This site sets a mixed chemical problem. The target shows a patch of aromatic and greasy side chains (Phe26, Phe27, Met43, Phe67, Tyr69, Val78, Tyr81) ringed by positive charge from Arg25, Arg72, Lys73, Lys80 and Lys113. A binder has to cover the first and answer the second, often with neighbouring residues. The target is the DNA transformation protein TfoX from Undibacterium, possibly one domain of it; TfoX proteins are known for their link to DNA uptake by bacteria. The binder is an 87-residue minibinder.

Target sequence: MSSSAEFTAYIKEKFEILGDVSFSRFFGGIGISYSEVQFAMVMGNTLYFCVDDSNRDAYVETGMQPFSYATRKKTILVSKYYSVPEEVLDNPGTLREWAQAAIKAAHAKSKKKH
Starting binder sequence: GFGSEEPSEEDYKEFRKLVKEKGGGIEFTLADYNYLLDYYGPNKLRKLLKQISKKEARRIAKGLIKFIRFMELDEEEEVKEILKEIN

Structure prediction before any mutation:
Amino acid sequence: MSSSAEFTAYIKEKFEILGDVSFSRFFGGIGISYSEVQFAMVMGNTLYFCVDDSNRDAYVETGMQPFSYATRKKTILVSKYYSVPEEVLDNPGTLREWAQAAIKAAHAKSKKKH
Amino acid sequence: GFGSEEPSEEDYKEFRKLVKEKGGGIEFTLADYNYLLDYYGPNKLRKLLKQISKKEARRIAKGLIKFIRFMELDEEEEVKEILKEIN
């Protein structure tokens, strides 16, 4: 799987306006962090946001799925990340609201050591 | 949950093939690290990693630790010990 440089650049442009956002390599994709806590990632040609109980319903109601990847045996679900609806991605105000919720979810998780 | 602690001849063959494919600068994916941990396990990986260069072994062990943390799995300390064994 490869994402176009164009899609990645498009996503980076959308998030640099928020301030305190940084980008890193993340398992063949791009991780997106706010204040050093990853809240989003680009895997393939899809943007995913961090999800907890506070923001999951909005994703489910729009028919979005958790991030998943295929292994040789089975598909693995990673329910702490959901794909971002295209309509959200296309609306800057809405995107900012959903990004802020994802940042909140990610920061809540980061306070728990693993 | 992995079986034998001794890698089979097929384990060595498949592991070297995977490392060769990634040694050209291709980054290991989530599926790759998932496979390494799930199929081999720390005990086999300890032995398999000794059959490749220290540079590649350190790269794989560090990536496994990052993967384990991302997936919130239990093997972090075992893989940290493996990393320490690589000079």

Structures and outcomes here are all computed, not measured: each effect comes from comparing how a structure prediction model scores the interfaces. Whether any of these designs binds in reality is unknown. Every round applies its substitutions to the running best, which at first is the starting binder.

Problem: The binder's Leu30, on helix 2, packs against the target's Phe27, Phe67 and Tyr69. If we introduced Leu30→Arg, should we expect the binder to improve?

Solution: No, expect a decline, and a large one by prediction. The running best stays as it was. The model finds no dependable placement for Arg30, so there are no new contacts to read. The likely reason is charge: a cation gains little among aromatic side chains that had a greasy partner.

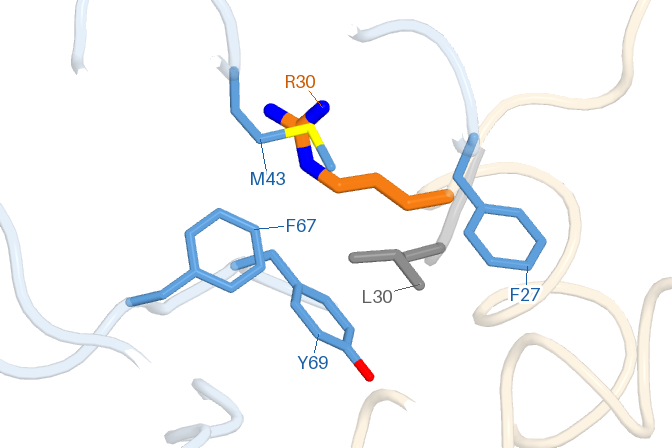
Close-up of Leu30→Arg, with the old side chain gray, the new one orange and the target's Phe27, Met43, Phe67 and Tyr69 blue. Dashes in these pictures mark polar contacts in a single prediction; only those that persist from model to model count as bonds in the text.

Problem: On helix 2, the binder's Asn34 hydrogen-bonds to the target's Tyr69 and packs on Tyr69 and Thr71, while Tyr35 hydrogen-bonds to and packs on Arg72. In a loop, the binder's Glu72 forms a salt bridge with Lys80. Tell me whether Asn34→Thr, Tyr35→Phe and Glu72→Lys together affect how the binder binds the target.

Solution: They seem to: predicted binding weakens, and none of the three is kept. Thr34 still packs on Tyr69 and Thr71 but loses the hydrogen bond; Phe35 and Lys72 hold no steady contact. The binder's Leu30 picks up Met43, while its Phe70 lets go of Lys80. Lost polar and charged pairings probably contribute, though the round cannot say which substitution matters most.

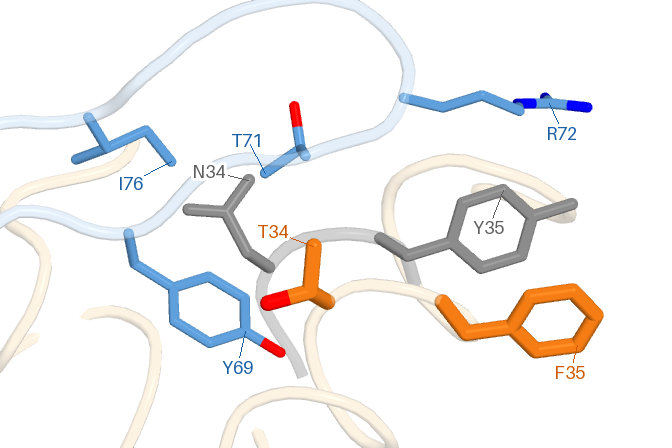
Close-up of Asn34→Thr and Tyr35→Phe beside the target's Tyr69, Thr71, Arg72 and Ile76.

Problem: The binder's Phe70, on helix 4, packs on the target's Phe26, Val78, Lys80 and Tyr81, and its backbone hydrogen-bonds to Lys80. Is Phe70→Ala deleterious to binding of the target?

Solution: Yes, deleterious, with a large predicted loss. The running best keeps Phe70. Ala70 has no reliably modelled position, so contacts cannot be compared. The simplest inference is that a methyl group cannot fill the space of an aromatic ring.

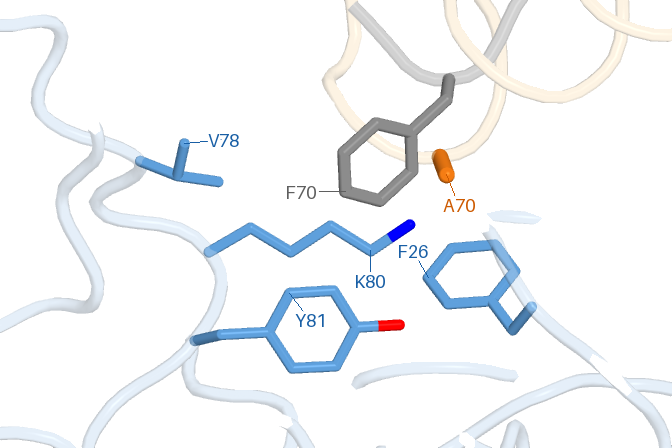
Close-up of Phe70→Ala beside the target's Phe26, Val78, Lys80 and Tyr81.

Problem: Return to the binder's Leu30, packed on the target's Phe27, Phe67 and Tyr69. True or false: Leu30→Ala would cost the binder some of its binding to the target.

Solution: True, binding is lost in the prediction, and by a wide margin. Leu30 stays. Again the new residue has no trustworthy pose. Alanine is uncharged, so charge cannot be the trouble here; more likely it is too small to cover the aromatic side chains.

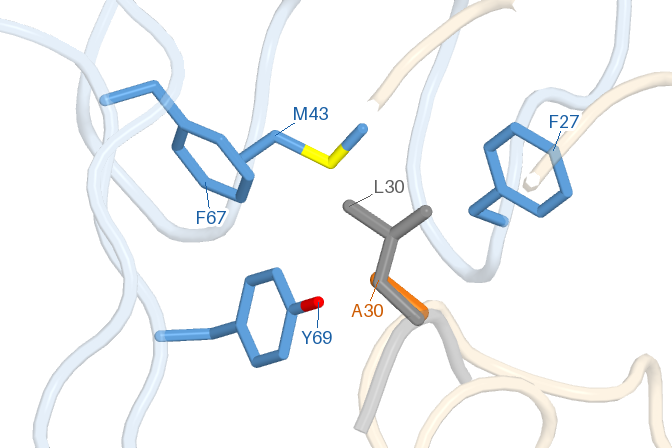
Close-up of Leu30→Ala beside the target's Phe27, Met43, Phe67 and Tyr69.

Problem: The same binder residue, Leu30, with the same three aromatic neighbours on the target, can also be made larger. Rate Leu30→Phe: helps, hurts, or neutral?

Solution: Helps. Predicted binding is plainly better, and Phe30 joins the running best. The new side chain keeps Phe27, Phe67 and Tyr69 and adds the target's Phe26 and Met43. A larger, aromatic side chain probably suits this greasy patch by covering more of it.

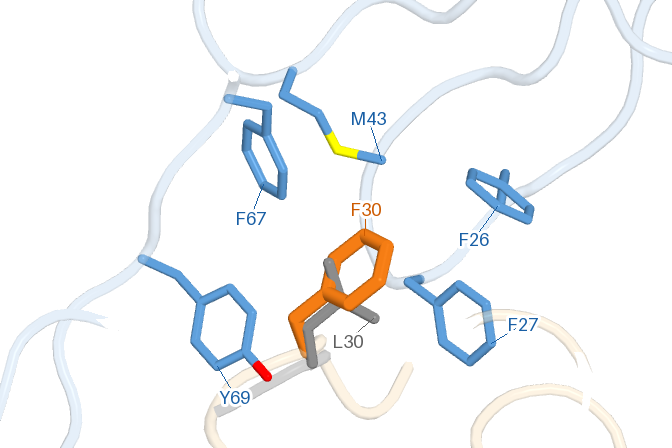
Close-up of Leu30→Phe beside the target's Phe26, Phe27, Met43, Phe67 and Tyr69.

Problem: The binder's Phe70 still packs on the target's Phe26, Val78, Lys80 and Tyr81, with its backbone hydrogen-bonded to Lys80. If we introduced Phe70→Val, should we expect the binder to improve?

Solution: No, expect a decline, again a large one in the model. Phe70 is retained. Val70 reaches only Phe26 and Tyr81, and the backbone hydrogen bond is gone. The binder's Glu72 gains a salt bridge with Lys109, which does not make up the difference. Valine is greasy but small and has no ring, which likely explains the lost packing.

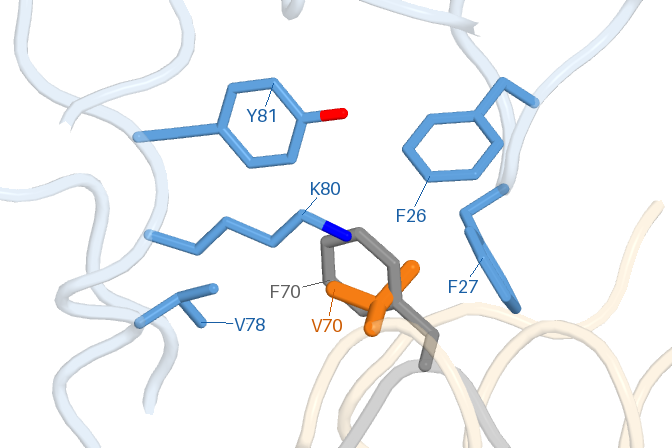
Close-up of Phe70→Val beside the target's Phe26, Phe27, Val78, Lys80 and Tyr81.

Problem: Leucine is bulkier than valine. Tell me whether Phe70→Leu, replacing the binder's ring that packs on Phe26, Val78, Lys80 and Tyr81 of the target, affects how the binder binds.

Solution: It seems to: predicted binding weakens greatly, and Phe70 stays. Leu70 keeps Phe26 and Tyr81 but loses Val78, Lys80 and the backbone hydrogen bond, and the binder's Met71 no longer packs on Tyr69. Since leucine is sizeable and greasy, the missing aromatic ring is the likelier cause.

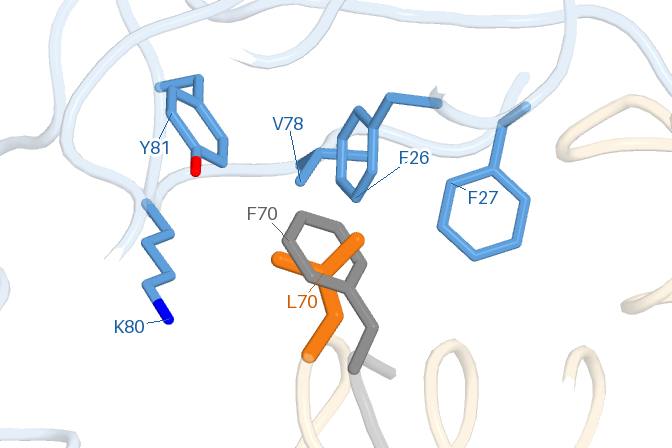
Close-up of Phe70→Leu beside the target's Phe26, Phe27, Val78, Lys80 and Tyr81.

Problem: In the loop before helix 2, the binder's Glu27 packs on the target's Arg25 and hydrogen-bonds to the backbone of Gly28, while Phe28 only grazes Phe27 and Gly28. The binder's Phe30 packs on Phe26, Phe27, Met43, Phe67 and Tyr69. Are Glu27→Met, Phe28→Trp and Phe30→Gln together deleterious to binding of the target?

Solution: Yes, deleterious, by a large predicted margin; all three are dropped. None of the new side chains is placed with confidence. A polar glutamine among aromatic residues is a plausible cause, as is losing the acid near Arg25, but the round does not separate them.

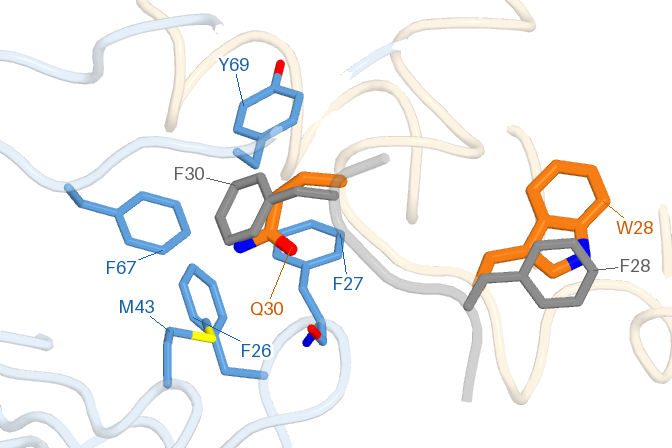
Close-up of Phe30→Gln and Phe28→Trp beside the target's Phe26, Phe27, Met43, Phe67 and Tyr69.

Problem: The binder's Phe28 lightly touches the target's Phe27 and Gly28, Phe30 fills the greasy patch, and Ala31 just meets Tyr69 and Ala70. True or false: Phe28→Trp, Phe30→Tyr and Ala31→Arg together would cost the binder some of its binding to the target.

Solution: True, binding is lost, heavily, by prediction. The running best is unchanged. No new side chain has a dependable pose, so the contacts explain nothing. Arginine adds bulk and charge where alanine was, which may hurt, but tyrosine at 30 and tryptophan at 28 remain equally open suspects.

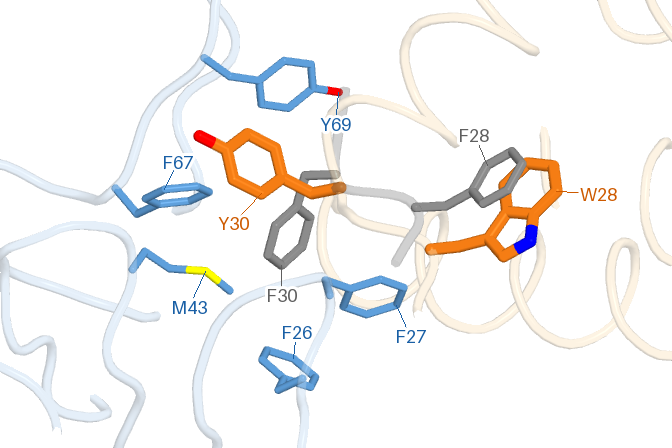
Close-up of Phe30→Tyr and Phe28→Trp beside the target's Phe26, Phe27, Met43, Phe67 and Tyr69.

Problem: The binder's Ala31 sits near the start of helix 2, in slight contact with the target's Tyr69 and Ala70. Rate Ala31→Pro: helps, hurts, or neutral?

Solution: Neutral. The predicted change is too small to matter, and Ala31 stays. Pro31 packs on Tyr69. Proline often disrupts helices, but it is commonly tolerated in the first turn, which may be why little happens here.

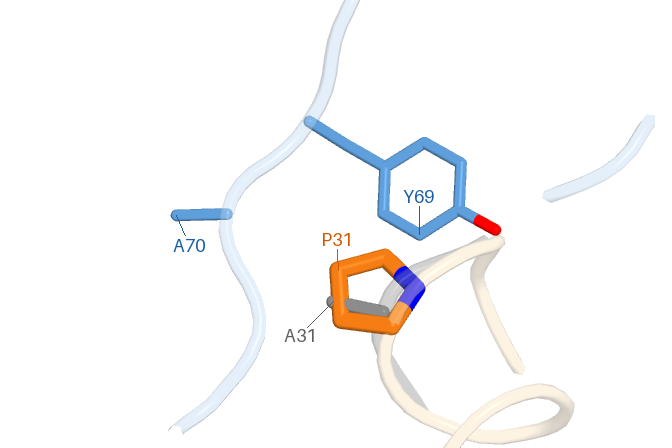
Close-up of Ala31→Pro beside the target's Tyr69 and Ala70.

Problem: The binder's Tyr33, on helix 2, packs on the target's Phe27. If we introduced Tyr33→Phe, should we expect the binder to improve?

Solution: Yes, improvement expected, and a plain one. Phe33 enters the running best. The contact is the same, packing on Phe27, so the gain does not come from a new partner. Perhaps the tyrosine's hydroxyl, with no hydrogen bond seen to the target, was a polar burden beside a greasy neighbour.

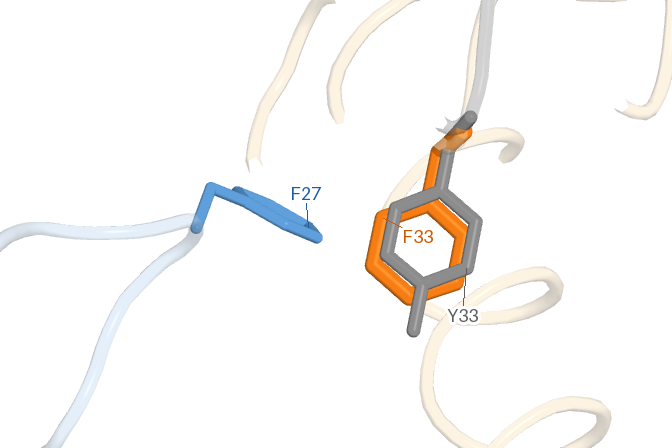
Close-up of Tyr33→Phe beside the target's Phe27.

Problem: The binder's Ala31 skims the target's Tyr69 and Ala70, Phe67 on helix 4 packs on the target's Phe27, and Glu72 lies close to Lys80 and Lys113. Tell me whether Ala31→Glu, Phe67→His and Glu72→His together affect how the binder binds the target.

Solution: They seem to: predicted binding weakens severely, and none is carried forward. The new side chains have no reliable placement. Histidine is more polar than phenylalanine and lacks glutamate's negative charge, so either swap could plausibly hurt, but the three effects cannot be told apart.

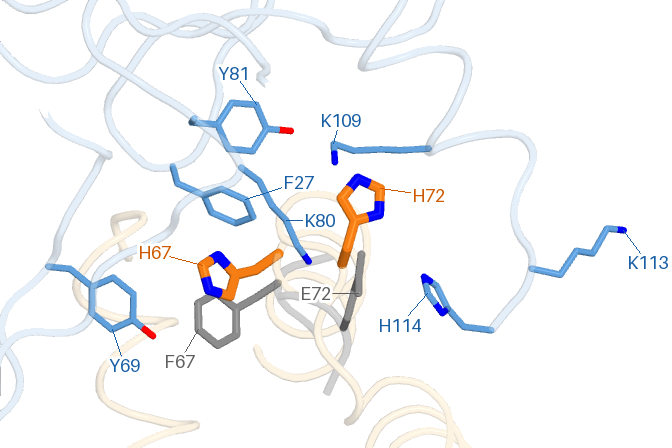
Close-up of Glu72→His and Phe67→His beside the target's Phe27, Tyr69, Lys80, Tyr81, Lys109, Lys113 and His114.

Problem: The binder's Phe28 shares a backbone-to-backbone hydrogen bond with the target's Gly28. Phe30 packs on Phe26, Phe27, Met43, Phe67 and Tyr69, and Phe70 on Phe26, Val78, Lys80 and Tyr81. Are Phe28→Leu, Phe30→Glu and Phe70→His together deleterious to binding of the target?

Solution: Yes, deleterious, with a large predicted drop; the three phenylalanines stay. Nothing new is confidently posed. Putting a charge at 30 and a more polar ring at 70 probably clashes with the greasy surface, though their shares are unknown.

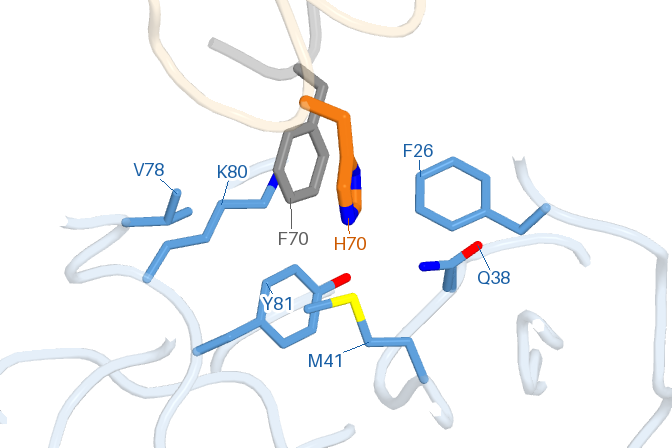
Close-up of Phe70→His beside the target's Phe26, Gln38, Met41, Val78, Lys80 and Tyr81.

Problem: The binder's Ile26 packs on the target's Arg25, Phe30 covers the aromatic patch, and Gly41 has no steady contact. True or false: Ile26→Pro, Phe30→Lys and Gly41→Asp together would cost the binder some of its binding to the target.

Solution: True, binding is lost, and the predicted loss is large. All three are discarded. The poses are again unreliable. Lysine's charge among greasy side chains is a reasonable suspect, but the other two substitutions are not cleared.

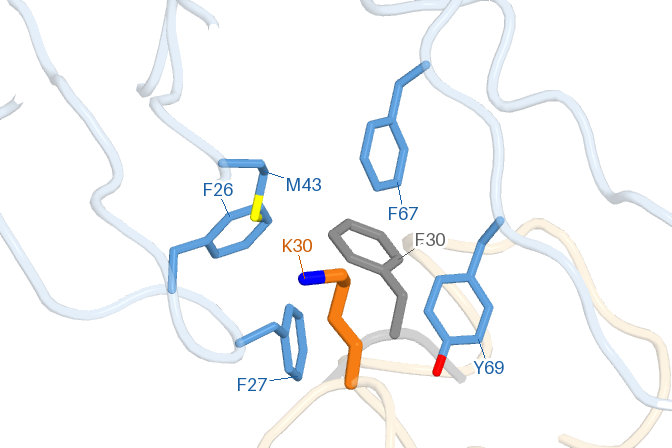
Close-up of Phe30→Lys beside the target's Phe26, Phe27, Met43, Phe67 and Tyr69.

Problem: The binder's Asn34 hydrogen-bonds to the target's Tyr69 and packs on Tyr69 and Thr71; Arg16 and Tyr40 hold no steady contact. Rate Arg16→Lys, Asn34→Asp and Tyr40→Leu together: helps, hurts, or neutral?

Solution: Helps. Predicted binding is plainly better, and all three join the running best. Asp34 keeps every contact Asn34 had, while Lys16 and Leu40 still touch nothing steadily. Elsewhere, the binder's Tyr39 now packs on Arg72 and Glu72 forms a salt bridge with Lys113. An added negative charge may suit this basic surface, but the credit cannot be divided.

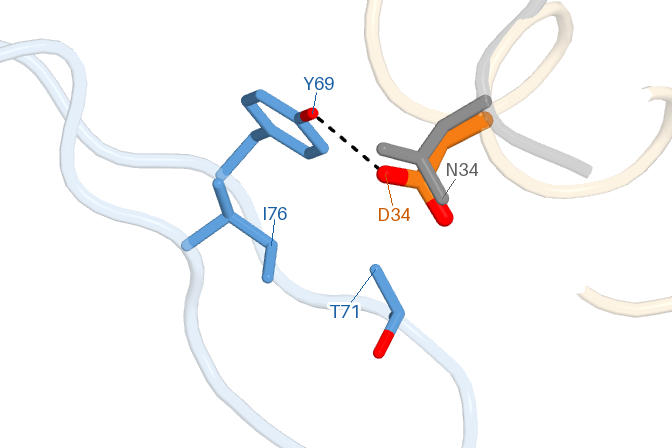
Close-up of Asn34→Asp beside the target's Tyr69, Thr71 and Ile76.

Problem: The binder's Phe67 packs on the target's Phe27. If we introduced Phe67→Leu, should we expect the binder to improve?

Solution: No, expect a decline, plain rather than drastic. Phe67 stays. Leu67 still packs on Phe27, but other binder residues lose contacts: Asp34 its hydrogen bond to Tyr69, Met71 its packing on Tyr69, and Glu72 its salt bridge with Lys113. An aromatic ring probably suits this spot better than a branched chain.

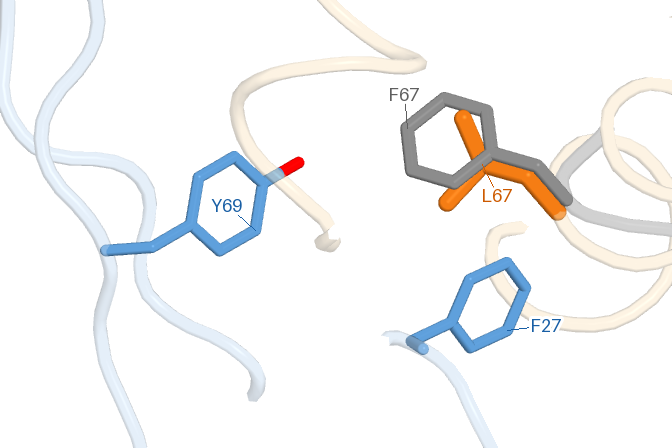
Close-up of Phe67→Leu beside the target's Phe27 and Tyr69.

Problem: The binder's Thr29 lightly touches the target's Phe27 and Gly28, Ala31 brushes Tyr69 and Ala70, and Lys66 on helix 4 grazes Phe27. Tell me whether Thr29→Met, Ala31→Ile and Lys66→Trp together affect how the binder binds the target.

Solution: They seem to: predicted binding weakens greatly, and the running best is unchanged. Yet each new side chain makes contact: Met29 with Gly28, Ile31 with Ala70, Trp66 with Phe26. The contacts therefore do not explain the loss. Perhaps three larger side chains crowd the interface.

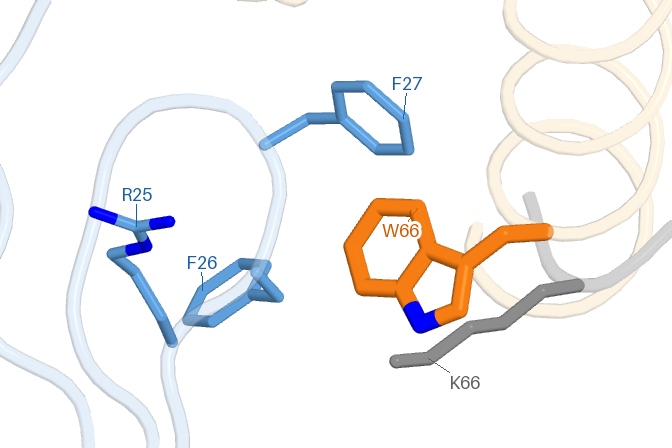
Close-up of Lys66→Trp beside the target's Arg25, Phe26 and Phe27.

Problem: The binder's Glu14, on helix 1, forms a salt bridge with the target's Arg72, on which Tyr39 also packs. Met71 packs on Tyr69 and Val78. Are Glu14→Met, Tyr39→His and Met71→Phe together deleterious to binding of the target?

Solution: Yes, deleterious, by a plain predicted margin, and none is kept. Met14 has no steady contact, His39 packs on and hydrogen-bonds to Arg72, and Phe71 keeps both of Met71's partners. The binder's Glu72 also loses its salt bridge with Lys113. Fewer charge pairings is the likeliest reason, though the substitutions are not separated.

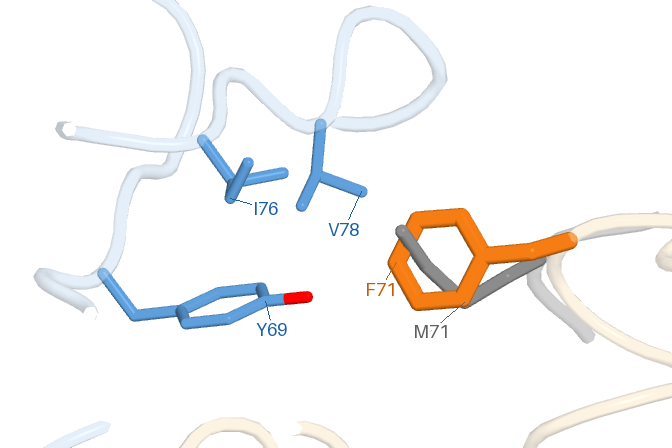
Close-up of Met71→Phe beside the target's Tyr69, Ile76 and Val78.

The overall best is therefore the running best from the Asp34 round. It carries Arg16→Lys, Leu30→Phe, Tyr33→Phe, Asn34→Asp and Tyr40→Leu, and is predicted to be far better than the starting binder.

Final binder sequence: GFGSEEPSEEDYKEFKKLVKEKGGGIEFTFADFDYLLDYLGPNKLRKLLKQISKKEARRIAKGLIKFIRFMELDEEEEVKEILKEIN

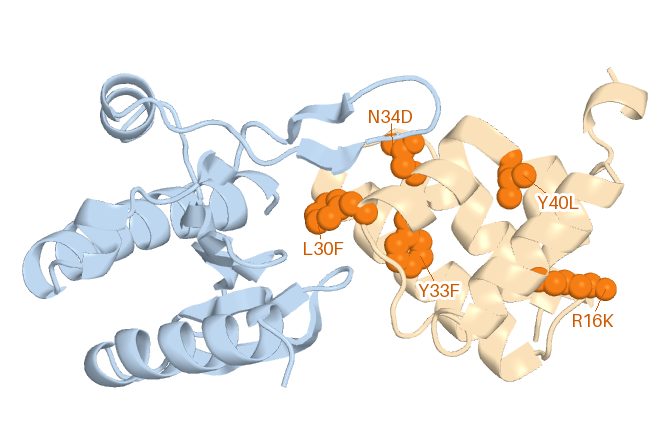
The whole final complex, target pale blue and binder pale orange, with the side chains that differ from the start as orange spheres.

What this target wants, so far as the predictions go, is aromatic residues at the centre and acids around them. Binder positions 30 and 70 carry the most weight. Phenylalanine is favored at both: at 30 it beats leucine, while arginine or alanine there is costly, and at 70 alanine, valine and leucine all fail badly. Phenylalanine is also favored at 33 over tyrosine, and at 67 over leucine. Around this core, the predictions lean towards acids: Glu14 facing Arg72, Glu72 facing Lys113, and Asp34 beside Tyr69. That advice is softer, because those positions changed only alongside others. Position 31 accepts proline, while larger or charged residues there appear only in failing combinations. The predictions advise against charge at position 30, against trimming the aromatic core, and against assuming that an extra contact means better binding.